# Editing a minibinder against a bacterial DUF2778 domain-containing protein

An isoleucine in a surface loop is the landmark of this site on a bacterial DUF2778 domain-containing protein. The starting design, a 93-residue helical minibinder, surrounded it with side chains from helices 2 and 3, while helix 1 lay along a neighboring, more charged surface. All structures and binding outcomes were computed, and nothing was measured experimentally.

Target sequence: MPITGTGWEMHIIRTKEQRRSSDGKRRTVGTYQVFHDGQKQTGPGLSGMVAETRGPGDNSEPGNNRRVEAGRYPLATQDGVKYVTFGYKDSDSVSAKPRPGLELLKTGNRSEILVHPGIGFLSSIGCINPCTSLPNAEEMIDFAPSRRRVIALIEDLKSFVGTDFPSKNGRKIPNAFVVIEGEPTFP

Starting binder sequence: SSSSANETDEEMLARQARRRAARRAAAAAGGAMSPNDEQFLIQVLEMLLNNSNPEERADYMALARSEMAEFNMPTDLTLAQFRRLLRRLERRQ

The two are predicted to dock like this:
Amino acid sequence: MPITGTGWEMHIIRTKEQRRSSDGKRRTVGTYQVFHDGQKQTGPGLSGMVAETRGPGDNSEPGNNRRVEAGRYPLATQDGVKYVTFGYKDSDSVSAKPRPGLELLKTGNRSEILVHPGIGFLSSIGCINPCTSLPNAEEMIDFAPSRRRVIALIEDLKSFVGTDFPSKNGRKIPNAFVVIEGEPTFP
Amino acid sequence: SSSSANETDEEMLARQARRRAARRAAAAAGGAMSPNDEQFLIQVLEMLLNNSNPEERADYMALARSEMAEFNMPTDLTLAQFRRLLRRLERRQ
């Protein structure tokens, strides 16, 4: 699904699945880039890589440990136990809780599919983890840089939406989307 | 459980809020780690045990202890004990 050029769009392009040789675990890696009404944003944290669990994309069954299907997903502020859009701890400490997150809507029979910080090889059974470089399966996701990227995404989104941005967690964010294009080539 | 392709955003958010409230009530009653909680802790322990940088290791140790404390697990572990814990959790996968 390509971007539409309307609204705040976090465009994710899935490039491949990586398989870690030591244990056979798999992750999906790709890129993300933020657009404002079709205009690419070049600020810190507004582009990078993403990690997701293995494919195929499958929104049909809760807990199936599959990445979400390609699509254009509206966003909501997250009102979770561990992840929130408002009220996350403003700290670089890896132990600081709660943590930042954004929720994807319209995920079929899946729920609480989030953009949230990642750690290690893969800390997702369906969520999207922004991160720095993932050139091969031996590269581990550092929590703090991933966390800073999620915060950068939230702050940019607040700035773009302006006064229409919700004042509470658990609310739809107008004019905001995660756009996931395609499926990766099988390894 | 299934959801309709015609569900409005408001209906989806309301359904998710009910599910979240149920999970919060269950967590407040005390409970074992979920599969998601176990997966996260496994990744933290891998970062802790495979990191040679003392500052980063200390950070991941603090994170591991913070996660474990939420589930009333002993947190005063040596690195060897953390490694045994990781192996135990991985066997349950």

The isoleucine is target I119. Edits always refer to the binder, and each mutant was built on and compared with the baseline, the best design up to that point.

## N36E and E67R

With N36E and E67R, the mutant ranked far lower and was discarded. In helix 2, N36 had rested against target I125, and in helix 3, E67 had formed salt bridges with target K82, K97 and R99. Arginine among those positive charges was probably repelled, although the mutant yielded no reliable complex to inspect.

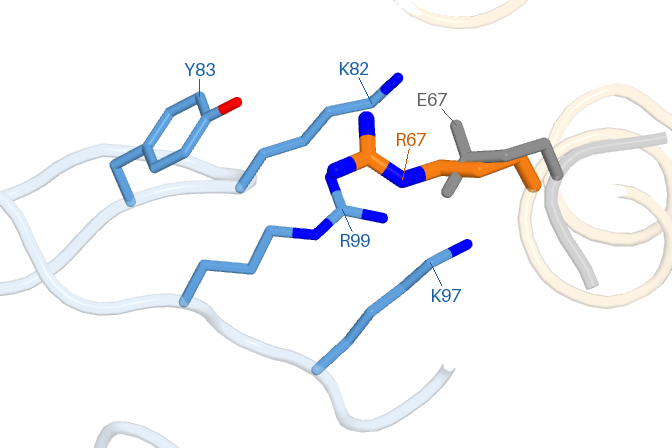
E67R superimposed on the baseline pose near target K82, K97 and R99, with the old side chain gray, the new one orange and target residues blue. In every panel, a dashed line is a polar contact in that particular model; only those that persist from model to model count as bonds in the text.

## V44W, Y60F and S66E

Combining V44W, Y60F and S66E sharply reduced predicted binding, leaving no dependable pose. V44 in helix 2 had grazed target I119. In helix 3, Y60 had packed against that isoleucine and S66 had hydrogen-bonded to target K97. Tryptophan may have been too bulky here, but its effect was not isolated.

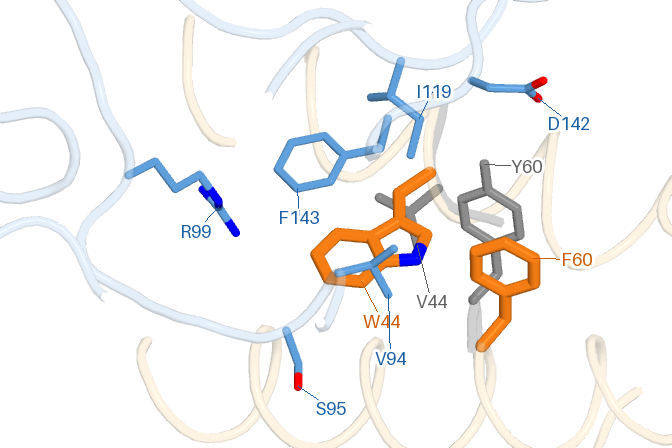
V44W and Y60F overlaid on the baseline pose around target R99, I119 and F143.

## E7K, F40Y and Q43R

The E7K, F40Y and Q43R mutant was strongly disfavored by the calculation, which could not place it with confidence. E7, in the N-terminal loop, had only brushed target K106. In helix 2, F40 had lain against target R99 and I119, and Q43 had hydrogen-bonded to the backbone of target F121 and L122. A long arginine may not have fitted so close to that loop.

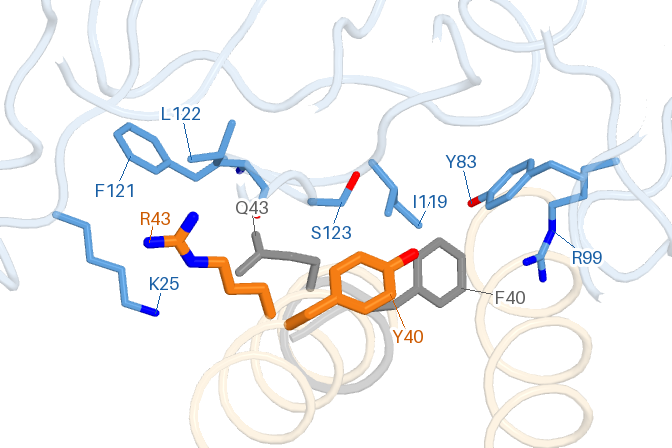
F40Y and Q43R overlaid on the baseline pose beside target R99, I119, F121 and L122.

## Q16R and S66D

Q16R with S66D left predicted binding essentially unchanged, so the starting design remained the baseline. Arginine in helix 1 kept the glutamine's contact with target S111 and added a salt bridge to target E103, while aspartate lost the serine's hydrogen bond to target K97. The effects may have canceled, or both may have been small.

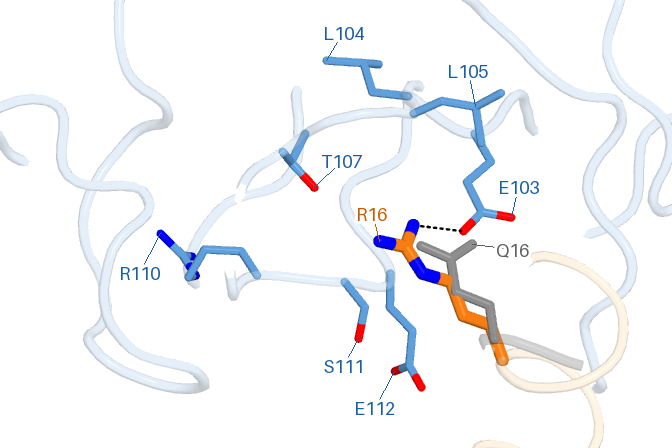
Q16R beside target E103, L105 and S111.

## L13Q, L63Y and S66Y

The mutant carrying L13Q, L63Y and S66Y ranked about level with the baseline and was not kept. Glutamine in helix 1 largely gave up the leucine's packing against target L105 and G170–K172, and Y66 had no stable partner. Y63 in helix 3 still lay against target V94 and S95 and added hydrogen bonds to target S95 and R99, possibly compensating.

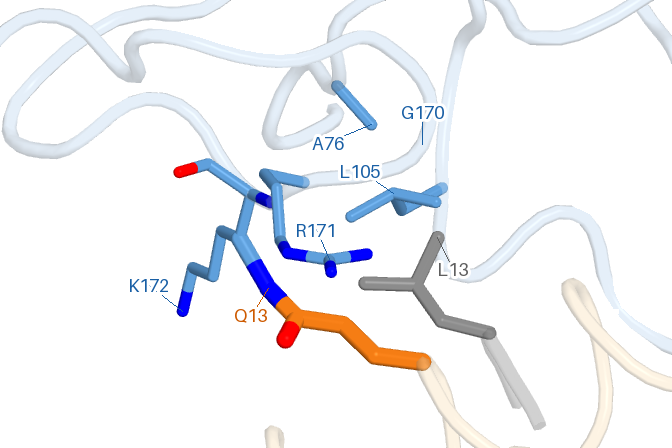
L13Q near target L105, G170, R171 and K172.

## M12A, D59Q and E67R

Predicted affinity after M12A, D59Q and E67R fell steeply, and no trustworthy pose emerged. M12 in helix 1 had covered target L105 and K106, whereas D59 in helix 3 had scarcely reached target V94. Both mutants containing E67R fared similarly, which pointed to charge reversal beside the target's basic cluster as a likely cause.

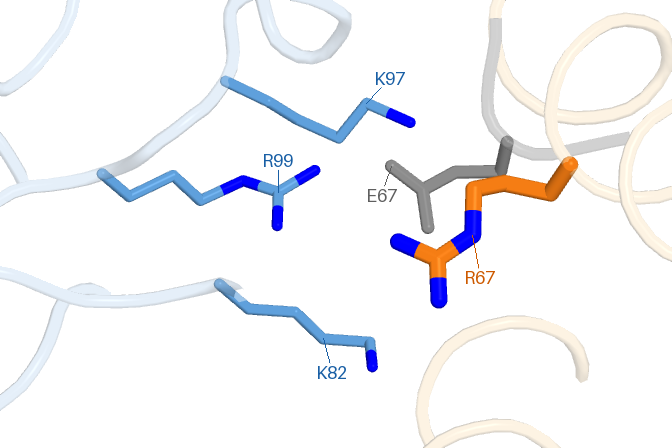
E67R with target K82, K97 and R99.

## Q16H, R24E and Q43G

Together, Q16H, R24E and Q43G greatly improved predicted binding, and this mutant became the baseline. Histidine kept the contact with target S111 and added packing and a hydrogen bond to target E103. Also in helix 1, E24 gave up the arginine's salt bridge with target D79 and hydrogen-bonded to the backbone of target V81, despite lying near the like-charged target E112.

Glycine surrendered nearly all the contacts of Q43, but binder E46 gained a hydrogen bond to the backbone of target F121. Removing the side chain may have let helix 2 settle better against this loop, though no edit could be credited alone.

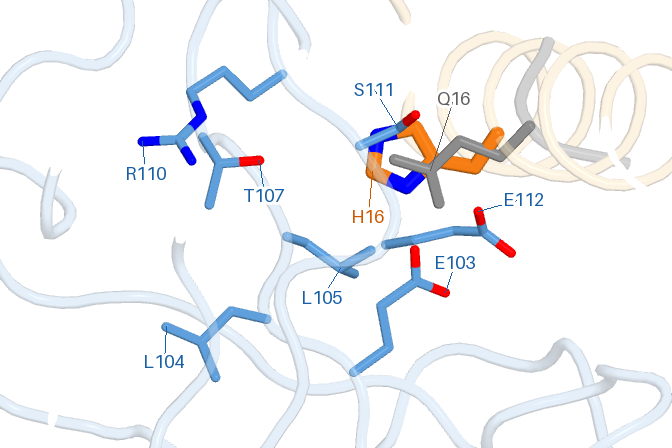
Q16H beside target E103, L105 and S111.

## S3A and N50R

Adding S3A and N50R raised predicted affinity, and both were carried forward. In the N-terminal loop, S3 had no persistent contact in the baseline, whereas A3 hydrogen-bonded through its backbone to target N109. In helix 2, arginine packed against target M140, which asparagine had hardly reached, probably helped by its longer aliphatic stem.

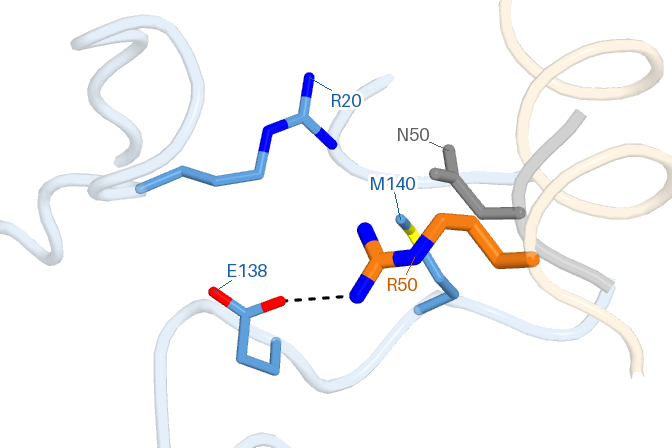
N50R near target R20, E138 and M140.

## H16R, F40Y and L63M

H16R, F40Y and L63M made no clear difference to the ranking and were not adopted. R16 formed a salt bridge with target E103 but packed less widely than histidine, and M63 met target V94 as leucine had. Y40 kept the phenylalanine's packing, and its hydroxyl allowed hydrogen bonds to target Y83, H116 and the backbone of P117. Tyrosine was therefore tolerated in this background, but the extra bonds brought the mutant no net gain.

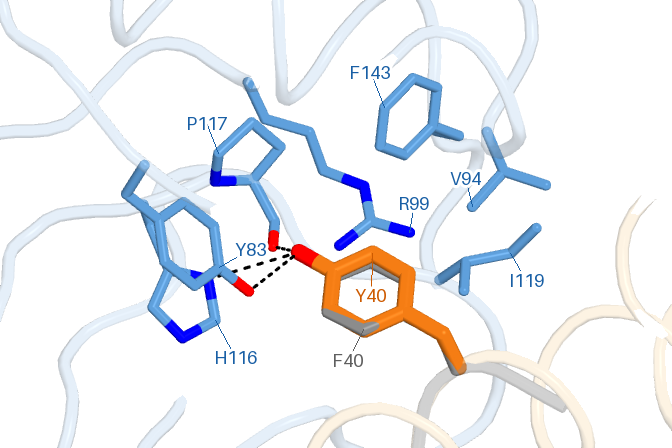
F40Y among target Y83, R99, H116, P117, I119 and F143.

## M12E, N36S and E90L

The M12E, N36S and E90L mutant ranked higher and became the baseline. Glutamate preserved the methionine's packing on target L105 and K106 and added a salt bridge and a backbone hydrogen bond to that lysine. Binder D9 also paired with target K106, so charge matching plausibly contributed.

Serine lost the contacts N36 had made with target Y83. In helix 4, leucine removed both a salt bridge with target R20 and a likely repulsion from target D23.

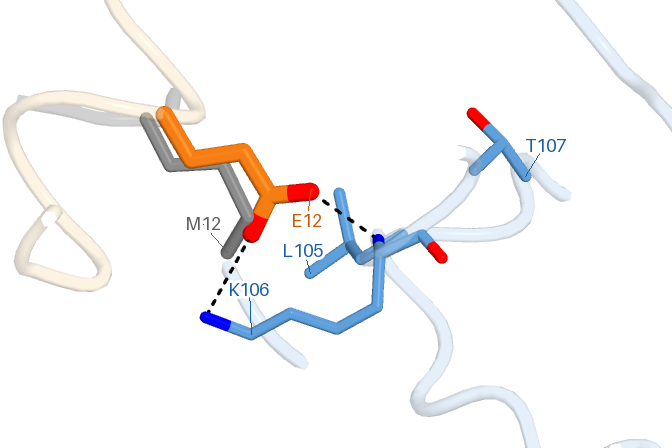
M12E beside target L105, K106 and T107.

## D9L, E24K and D37P

With D9L, E24K and D37P, predicted affinity fell far below the baseline. Leucine in helix 1 packed against target P74, L105, K106 and K172 but could not replace the aspartate's salt bridges to those lysines. K24 lost the backbone hydrogen bond to target V81, and proline in helix 2 lost the salt bridge to target K82. Binder E12 also stopped pairing with target K106. The added nonpolar contact apparently could not offset these losses.

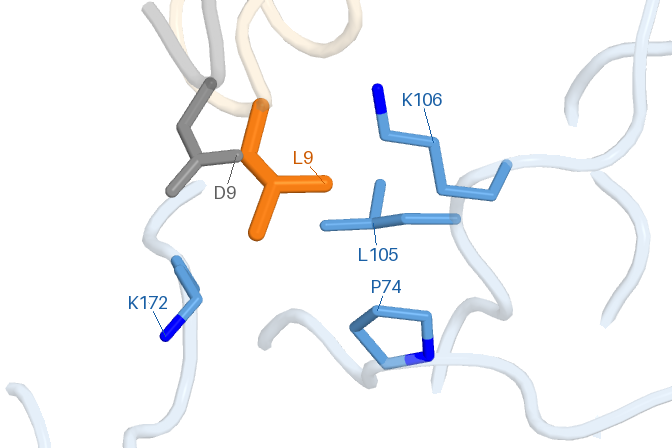
D9L near target P74, L105, K106 and K172.

## E38T, D59G and R65Q

E38T, D59G and R65Q left the ranking about where it was, and the baseline stood. Positions 38 in helix 2 and 65 in helix 3 had no lasting target contact before or after, and position 59 stayed at the fringe of target V94, consistent with a minor role for all three.

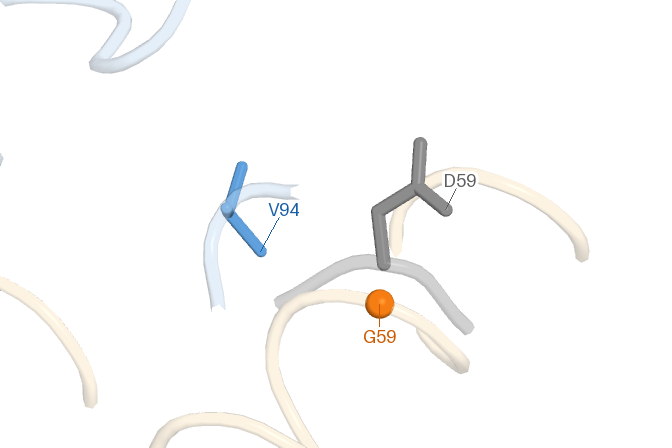
D59G near target V94.

## E46R, R50F and Q93Y

The combination of E46R, R50F and Q93Y ranked much worse. E46 in helix 2 had paired with target R20, hydrogen-bonded to the backbone of target F121 and packed on target M140. Arginine lost all of this and brought a like charge near target R20, a likely penalty. F50 also lost contact with target M140, while C-terminal Y93 lay against target K25 as glutamine had.

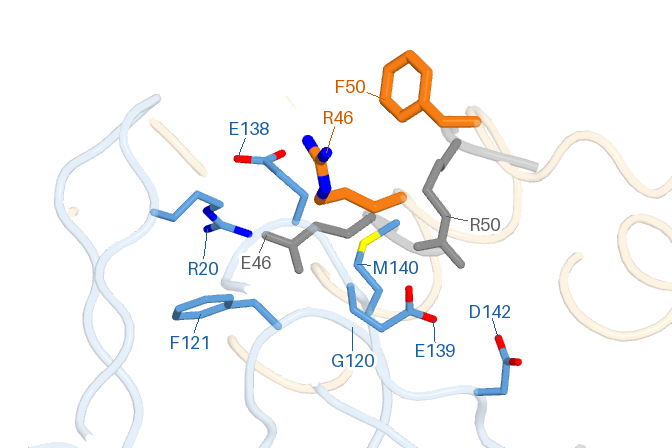
E46R and R50F near target R20, F121 and M140.

## D9E, F40M and L90F

The D9E, F40M and L90F mutant was disfavored by the calculation. Although still acidic, E9 lost the salt bridges to target K106 and K172, suggesting that side-chain length mattered. M40 kept the packing on target R99, I119 and F143, though a flexible chain may fill that space less well than a ring. F90 gained contact with target K25.

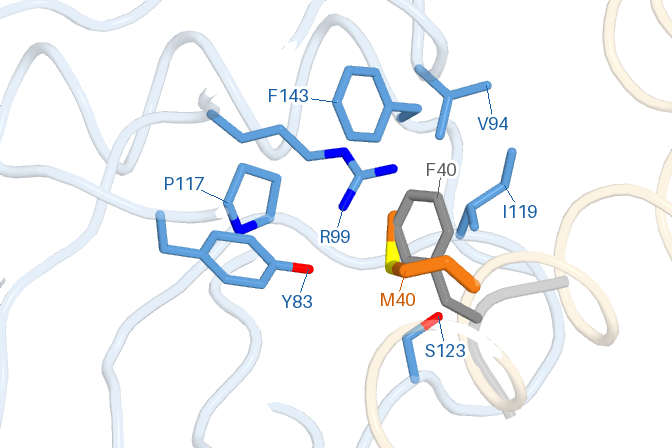
F40M among target V94, R99, I119 and F143.

## R15L, H16F and E70R

Predicted binding with R15L, H16F and E70R was greatly reduced. In helix 1, L15 lost the arginine's marginal contact with target G108 and R110. F16, whose ring cannot form the histidine's hydrogen bond, no longer engaged target E103, L105 or S111. Binder A3 and D9 lost contacts too, suggesting that this end of the binder had shifted. In helix 3, R70 exchanged salt bridges with target K82 and K97 for probable repulsion from the latter.

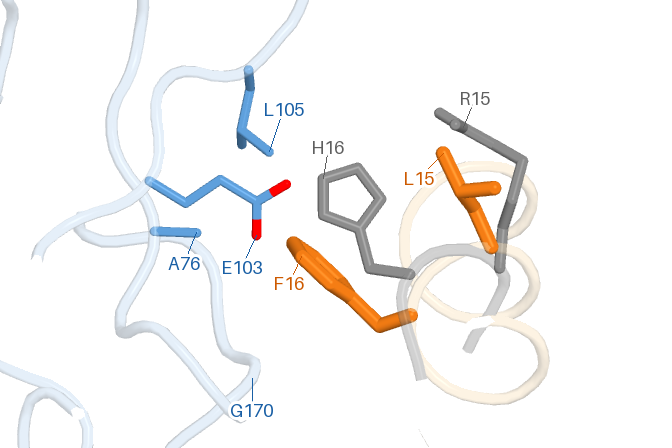
R15L and H16F, with the baseline binder overlaid on the mutant pose, near target A76, E103, L105 and G170.

## D59G and N72G

After D59G and N72G, predicted binding was effectively the same, and neither was retained. Position 59 again only skimmed target V94, and loop position 72 had no regular target partner with either residue.

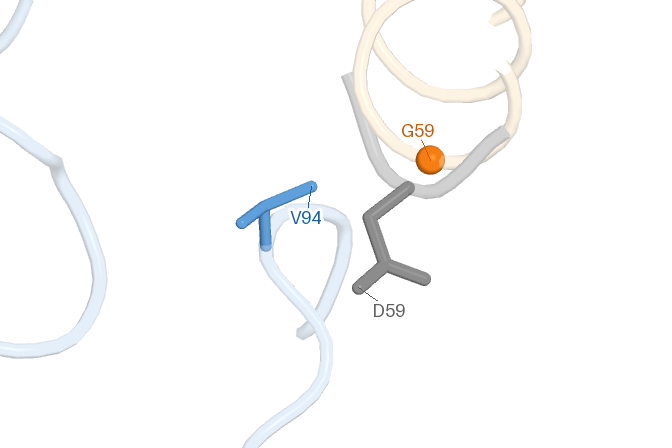
D59G alongside target V94.

## E46D, L63R and L90K

The mutant with E46D, L63R and L90K ranked lower. The shorter D46 still paired with target R20 but lost the backbone hydrogen bond to target F121. R63 kept the leucine's packing and hydrogen-bonded to the backbone of target V94 and A96, yet approached the positive target R99. K90 likewise gained a salt bridge with target D23 while nearing target R20. These like charges may have added to the cost.

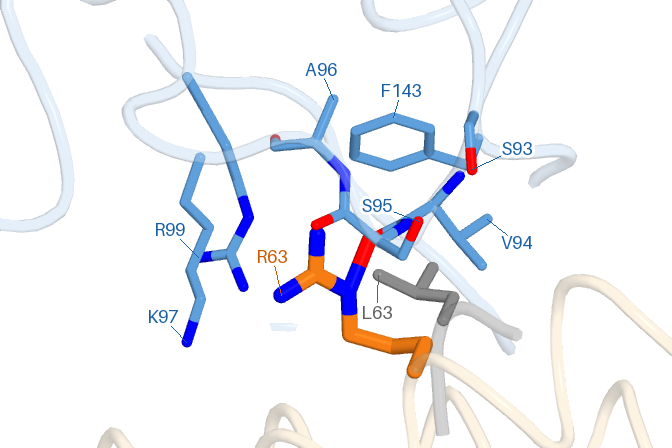
L63R near target V94, S95, A96 and R99.

## R19E and E46N

R19E with E46N lowered predicted affinity, leaving the baseline in place. In helix 1, E19 traded the arginine's hydrogen bond to the backbone of target N109 for one to target S111. N46 kept the bond to target F121 but, being neutral, lost the salt bridge with target R20. Of the residues tried at position 46, only glutamate made both interactions, which may explain why every mutant replacing it ranked worse.

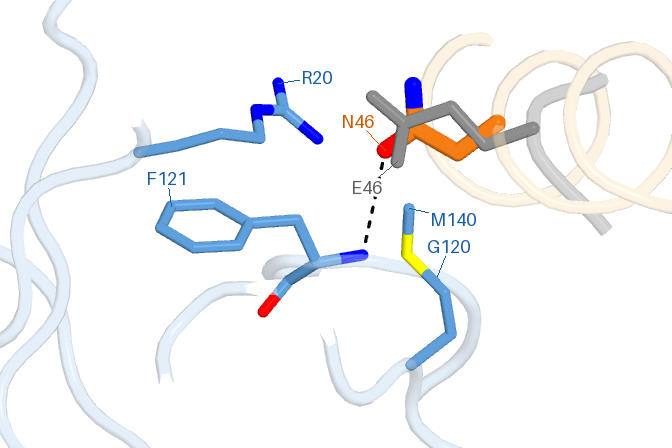
E46N near target R20, F121 and M140.

## The final design and the target's preferences

The best design was the baseline established by M12E, N36S and E90L, which also carried S3A, Q16H, R24E, Q43G and N50R. It ranked far above the start, with a confidently predicted interface.

Final binder sequence: SSASANETDEEELARHARRRAAREAAAAAGGAMSPSDEQFLIGVLEMLLRNSNPEERADYMALARSEMAEFNMPTDLTLAQFRRLLRRLLRRQ

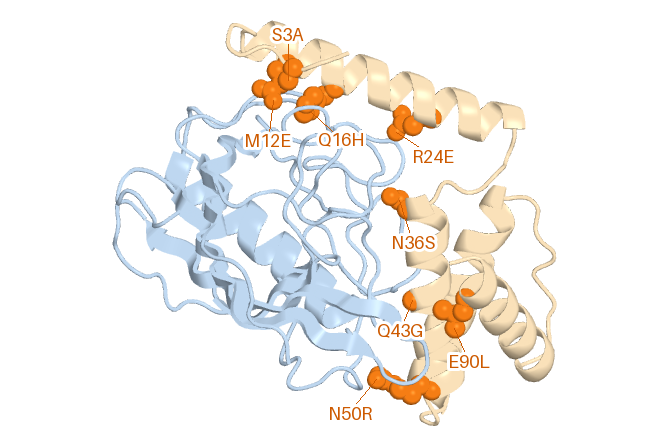
The final complex, with the target pale blue, the binder pale orange and side chains that differ from the start shown as orange spheres.

Because edits were always made in groups, preferences at single positions remain inferences. The predictions favored a hydrophobic core around target I119, formed by binder F40, V44, M47 and Y60, with glycine at position 43 and R50 against target M140. Around it they favored acids facing the target's basic residues: binder D9 and E12 at target K106 and K172, D37, E67 and E70 at target K82, K97 and R99, and E46 between target R20 and the F121 backbone. Along helix 1, they favored a hydrogen-bond donor such as H16 at target E103, with R19 and E24 bonding to the target backbone.

The calculations disfavored mutants that placed arginine at binder positions 46, 67 or 70, added bulk at 43 or 44, put phenylalanine at 16, or altered the length or charge of the acids at 9 and 46. Positions 38, 59, 65 and 72 appeared tolerant, but offered no predicted gain.